# Varying a nanobody against a tail assembly chaperone

The target is a tail assembly chaperone protein from unclassified Caudoviricetes.

Target sequence: MGIGLGEVEIKLMNAAGELQPVTLKPSLRATKLLSRNEGGLMATAQQIMNLNLDTFVRVIDLGVGFTEKGKEGLDQRVYDTGLAELSAPLVRFVHILINGGKPPKDSGEVDDEGEAGGNS

Starting nanobody, numbered sequentially rather than by an antibody scheme: QVQLQESGGGLVQAGGSLRLSCAASGTLSGIVMRGWYRQAPGKEREFVATILSSGFILYADSVKGRFTISRDNAKNTVYLQMNSLKPEDTAVYYCAVSIERGGYRRYWGQGTQVTVSS

Every structure and binding outcome here is a computational prediction, not a measurement.

## G102Y/Y104R

What happens when the binder's CDR3 takes tyrosine at 102 and arginine at 104?

Result: Predicted affinity falls sharply. Gly102 originally makes a backbone hydrogen bond to target Lys11, while Tyr104 lies against target Ala88 and Pro89 and hydrogen-bonds to Arg92. The variant cannot be placed reliably, and neither replacement can be blamed alone.

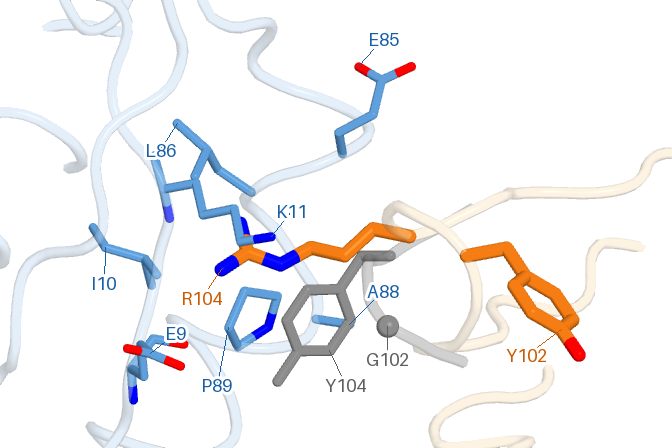
G102Y/Y104R is overlaid on the earlier pose near target Lys11, Ala88 and Pro89, with old side chains gray, new ones orange and target residues blue. In every panel, a dashed line is a polar contact in that particular model; some don't hold up in repeat predictions, and the text doesn't count them.

## L52F

How does phenylalanine compare with leucine at CDR2 position 52?

Result: L52F is predicted to be very damaging. Leu52 rests on target Val91, whereas the variant finds no dependable binding position. The ring may be too bulky for this spot.

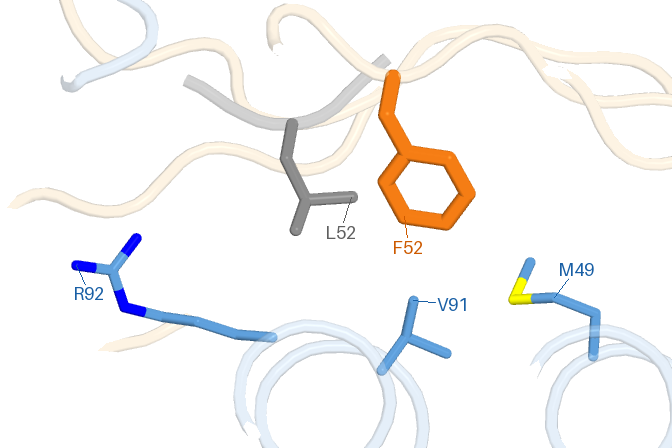
L52F is shown with target Met49, Val91 and Arg92.

## S54N/I57T

What follows from placing asparagine at 54 and threonine at 57 in CDR2?

Result: The pair comes out behind in the prediction. Position 54 trades packing against target Pro104 for packing and a hydrogen bond with His95, while position 57 still only grazes target Met42. The binder shifts and, despite other gains, loses hydrogen bonds to target Gln46 and Lys11 and its Phe56 contact with target Val91. Those losses may outweigh the gains.

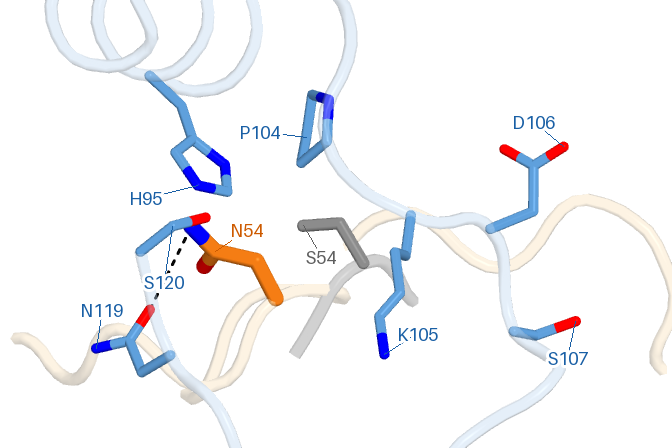
S54N is shown with target His95, Pro104 and Lys105.

## F56L

What does leucine do in place of the aromatic ring at CDR2 position 56?

Result: F56L is expected to reduce affinity. Phe56 reaches target Met42, Val91, His95 and Ile98, but leucine keeps only Met42 and His95. The binder moves, losing hydrogen bonds to target Gln46 and Lys11. Leucine seems too small to span this largely hydrophobic patch.

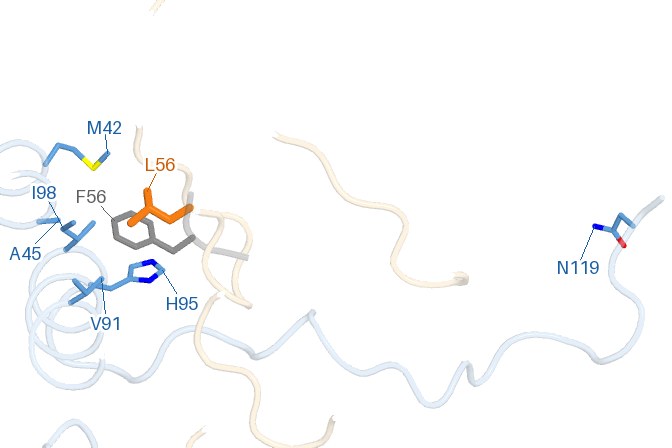
F56L is shown with target Met42, Val91, His95 and Ile98.

## L58F/S98Q

How does the binder fare with phenylalanine at 58 in CDR2 and glutamine at 98 in CDR3?

Result: Predicted affinity decreases greatly. Leu58 sits against target Met42 and Ala45, and Ser98 brushes target Ala88. With both enlarged, no credible complex emerges; crowding at either site could be responsible.

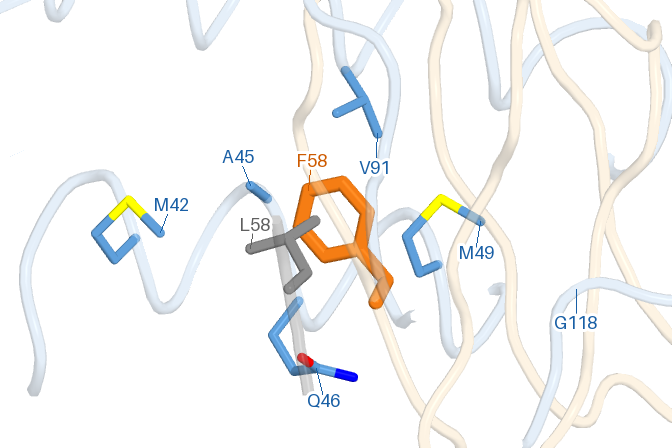
L58F is shown with target Met42, Ala45, Gln46 and Met49.

## S98N

What is the effect of asparagine alone at CDR3 position 98?

Result: Predicted affinity rises, and S98N joins the best design so far. Where serine only skims target Ala88, asparagine packs against it and hydrogen-bonds to the backbone of target Ala84 and Glu85. Its short amide plausibly anchors CDR3 to this helix. The pose also adjusts, with binder Tyr104 leaving target Ala88 and meeting Lys11 and Thr81.

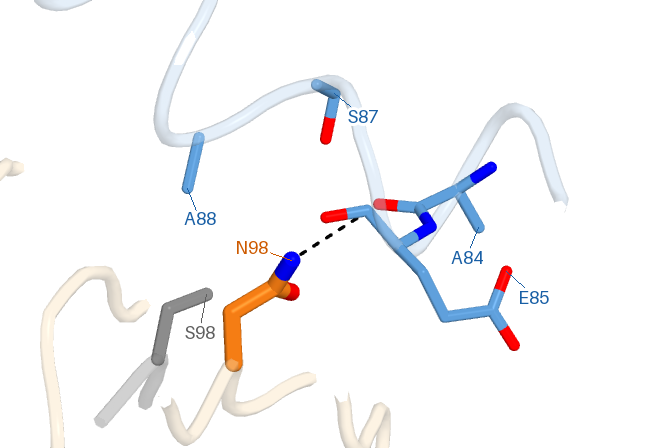
S98N is shown with target Ala84, Glu85, Ser87 and Ala88.

## G103T

What happens when threonine replaces Gly103 in CDR3?

Result: G103T comes out far behind in the prediction. Neither residue holds a stable target contact, yet the binder shifts, and its Met33, Phe47 and Leu52 lose target Ser87, Asn50 and Arg92, respectively. Glycine may permit a loop shape that branched threonine resists.

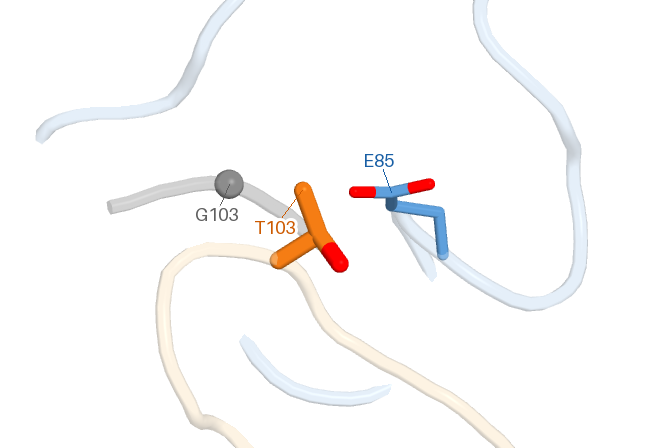
G103T is shown with target Glu85.

## L58I

How does leucine's isomer, isoleucine, perform at CDR2 position 58?

Result: L58I is predicted to be advantageous and is carried forward. In the S98N design, Leu58 touches target Ala45, Gln46 and Met49; isoleucine keeps these and adds Val91. Binder Phe56 exchanges target Val91 for Ile98, and binder Arg71 gains a salt bridge to target Glu109. Branching nearer the backbone may fit this helical surface more closely.

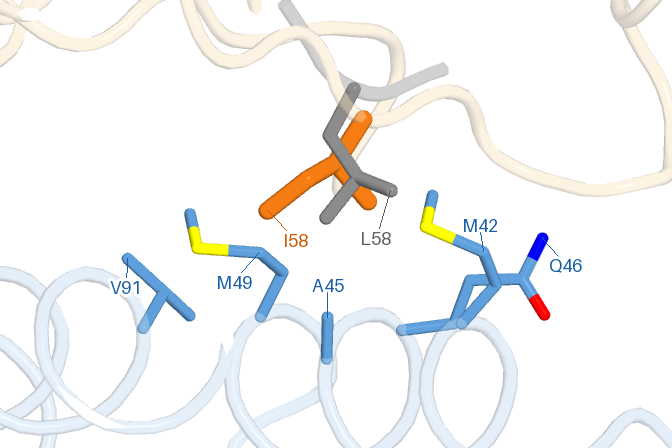
L58I is shown with target Ala45, Gln46, Met49 and Val91.

## R101S/G102S

What do serines at CDR3 positions 101 and 102 change?

Result: Predicted affinity increases, and both replacements are kept. Like Arg101, neither serine steadily engages the target, and Gly102's backbone bond to target Lys11 disappears. Binder Tyr104 loses its bond to Lys11 and its packing with target Thr81 and Leu86, while binder Ser54 gains target Pro104. These contacts do not explain the improvement, and neither replacement is tested alone.

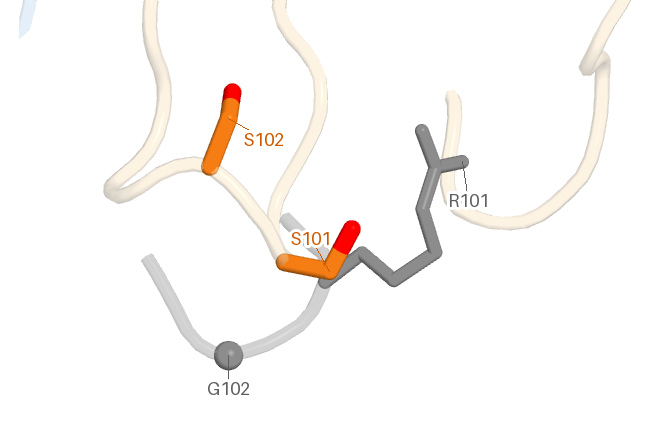
R101S/G102S is shown with the old binder overlaid on the new pose and no target residue close enough to draw.

## L28E

What does a negative charge do at CDR1 position 28?

Result: L28E is predicted to be tolerated, with no clear gain, and is not adopted. Leu28 only grazes target Asp111 and Asp112. Glutamate makes no lasting contact, so there is probably little to lose.

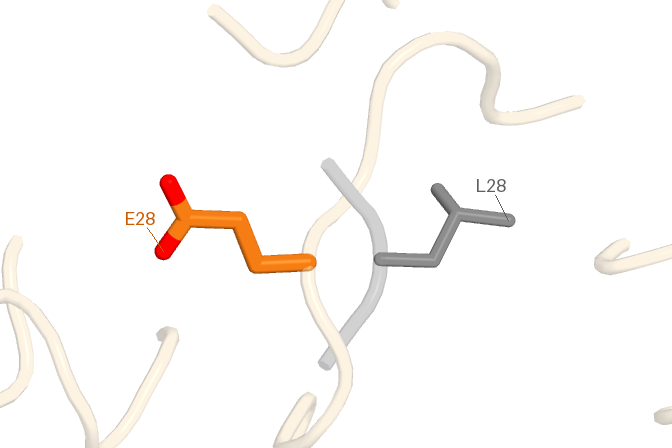
L28E is shown with the old binder overlaid on the new pose and no target residue within drawing range.

## L28Y

How does tyrosine fare at the same position?

Result: Predicted affinity is essentially unchanged, so Leu28 stays. Tyrosine meets target Gly114 instead of brushing the aspartates. Binder Phe56 gains target Val91, and binder Arg71 forms a salt bridge with target Asp111, but these additions bring no evident benefit.

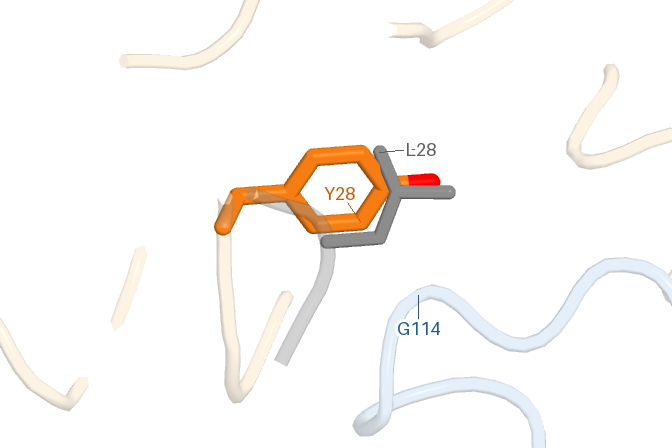
L28Y is shown with target Gly114, the old binder overlaid on the new pose.

## I58G

What follows from using glycine at CDR2 position 58?

Result: I58G is expected to reduce affinity severely. Glycine has no side chain to cover target Ala45, Gln46, Met49 and Val91 as isoleucine does, and no reliable pose is found. Lost hydrophobic packing is a likely cause, perhaps with added backbone flexibility.

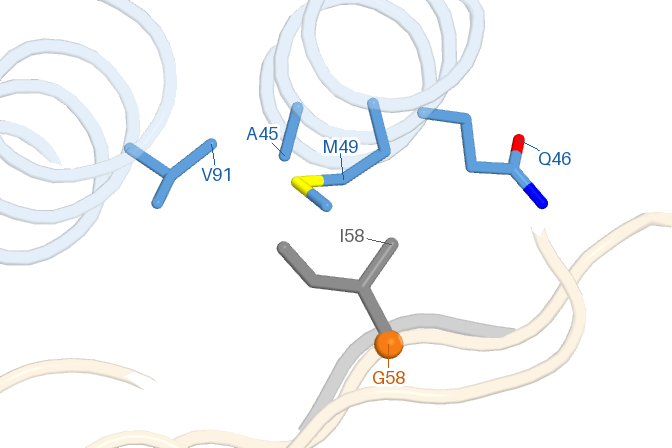
I58G is overlaid on the earlier pose beside target Ala45, Gln46, Met49 and Val91.

## S54E/Y104I

How do glutamate at 54 in CDR2 and isoleucine at 104 in CDR3 combine?

Result: Predicted affinity falls steeply. Glu54 keeps target Pro104 and forms a salt bridge with Arg92, but lacks serine's hydrogen bond to His95. Ile104, like tyrosine, contacts target Glu85 and Pro89. The binder shifts, gaining framework contacts with target Met49 and Asn50, while its Asn98 loses target Ala88 and its Glu100 loses a salt bridge to Arg92. The new charge pair may merely displace an existing one, though either replacement could be responsible.

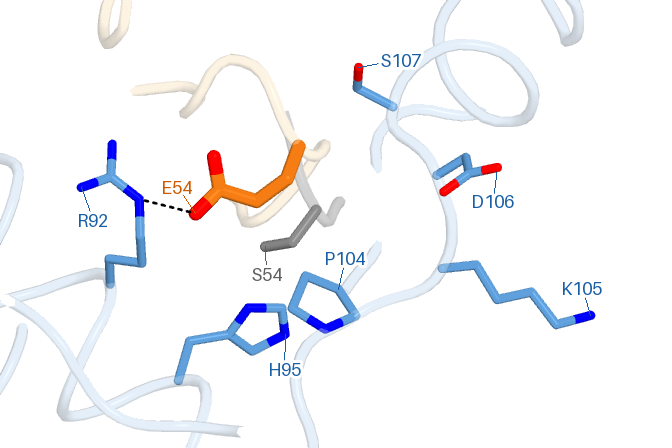
S54E is shown with target Arg92, His95 and Pro104.

## R34M

What happens when neutral methionine replaces Arg34 in CDR1?

Result: R34M comes out about level in the prediction and is not kept. The salt bridge to target Asp111 vanishes, methionine finds no steady partner, and the pose shifts. A charge pair with this target loop apparently contributes little.

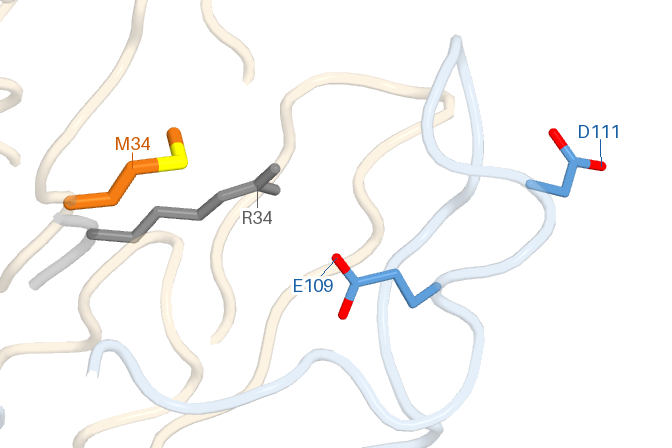
R34M is shown with target Glu109 and Asp111.

## V32A

How does alanine compare with valine at CDR1 position 32?

Result: V32A is predicted to be tolerated, without clear benefit, so valine stays. Val32 leans on target Arg92, whereas alanine scarcely reaches target Ala88. Binder Glu100 also loses its salt bridge to Arg92, suggesting that this loss alone does not explain S54E/Y104I.

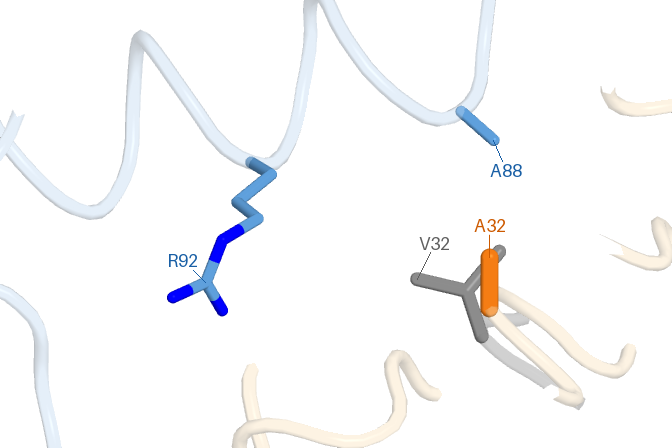
V32A is shown with target Ala88 and Arg92.

## F56T

What is the effect of threonine at CDR2 position 56?

Result: Predicted affinity decreases markedly. Threonine retains target Met42 and His95 but gives up Ala45 and Ile98. The binder repositions, making some new contacts, but its Thr50, Leu52 and Ser54 lose target Met49, Arg92 and Pro104, respectively. As with leucine, a smaller side chain seems unable to stand in for the ring.

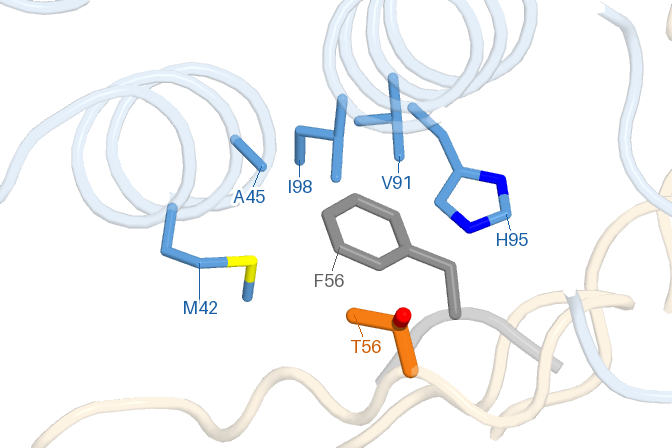
F56T is shown with target Met42, Ala45, His95 and Ile98.

## L52Y/F56Q

What happens with tyrosine at 52 and glutamine at 56 in CDR2?

Result: The pair is predicted to be highly damaging. Leu52 contacts target Val91 and Arg92, and Phe56 covers target Met42, Ala45, His95 and Ile98; the variant has no trustworthy pose. Earlier single replacements suggest that both a ring at 52 and its absence at 56 could hurt.

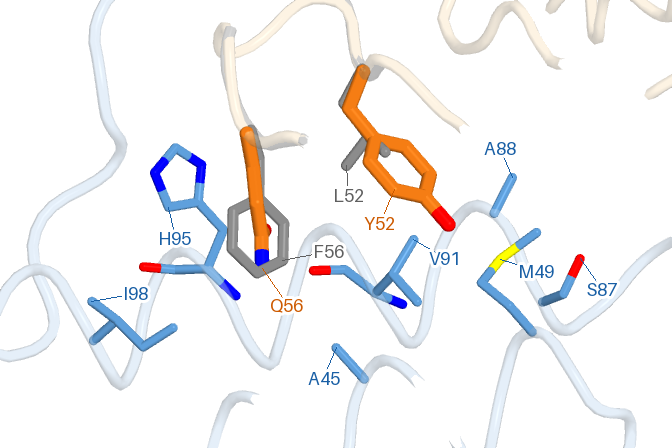
L52Y/F56Q is overlaid on the earlier pose near target Val91, His95 and Ile98.

## The final design: L58I/S98N/R101S/G102S

The best design overall carries these four replacements and comes out far ahead of the start in the prediction, with a confidently modelled interface.

Final sequence: QVQLQESGGGLVQAGGSLRLSCAASGTLSGIVMRGWYRQAPGKEREFVATILSSGFIIYADSVKGRFTISRDNAKNTVYLQMNSLKPEDTAVYYCAVNIESSGYRRYWGQGTQVTVSS

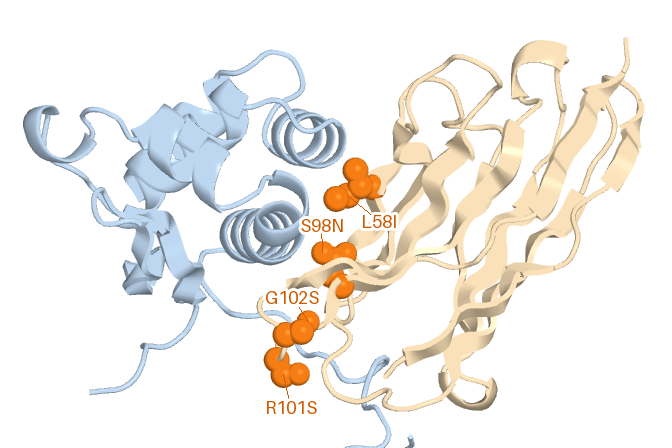
The final complex shows the target in pale blue, the binder in pale orange and the L58I/S98N/R101S/G102S side chains as orange spheres.

## What this target wants from a binder

The predictions favor closely fitted hydrophobic side chains over the target's helical surface around Met42, Ala45, Met49, Val91 and Ile98. The binder's CDR2 supplies much of this: leucine at 52, a broad aromatic ring at 56 and isoleucine at 58. Binder Met33, Phe47 and Thr50 also gather around target Met49, though none is varied.

Polar contacts complete the modelled interface. Asparagine is favored at binder position 98, where it reaches the target backbone at Ala84. Binder Ser54 hydrogen-bonds to target His95, Tyr59 and Asp61 to target Gln46, and Arg106 to target Ser87. Serines at binder positions 101 and 102 are favored as a pair, alongside glycine at 103.

Within the binder, the predictions argue against a ring at 52, smaller side chains at 56, glycine at 58 and threonine at 103. Keeping Ser54 and Tyr104 looks prudent, although both are changed only in pairs. The CDR1 replacements at 28, 32 and 34 leave predicted affinity about the same, suggesting more freedom there than in CDR2.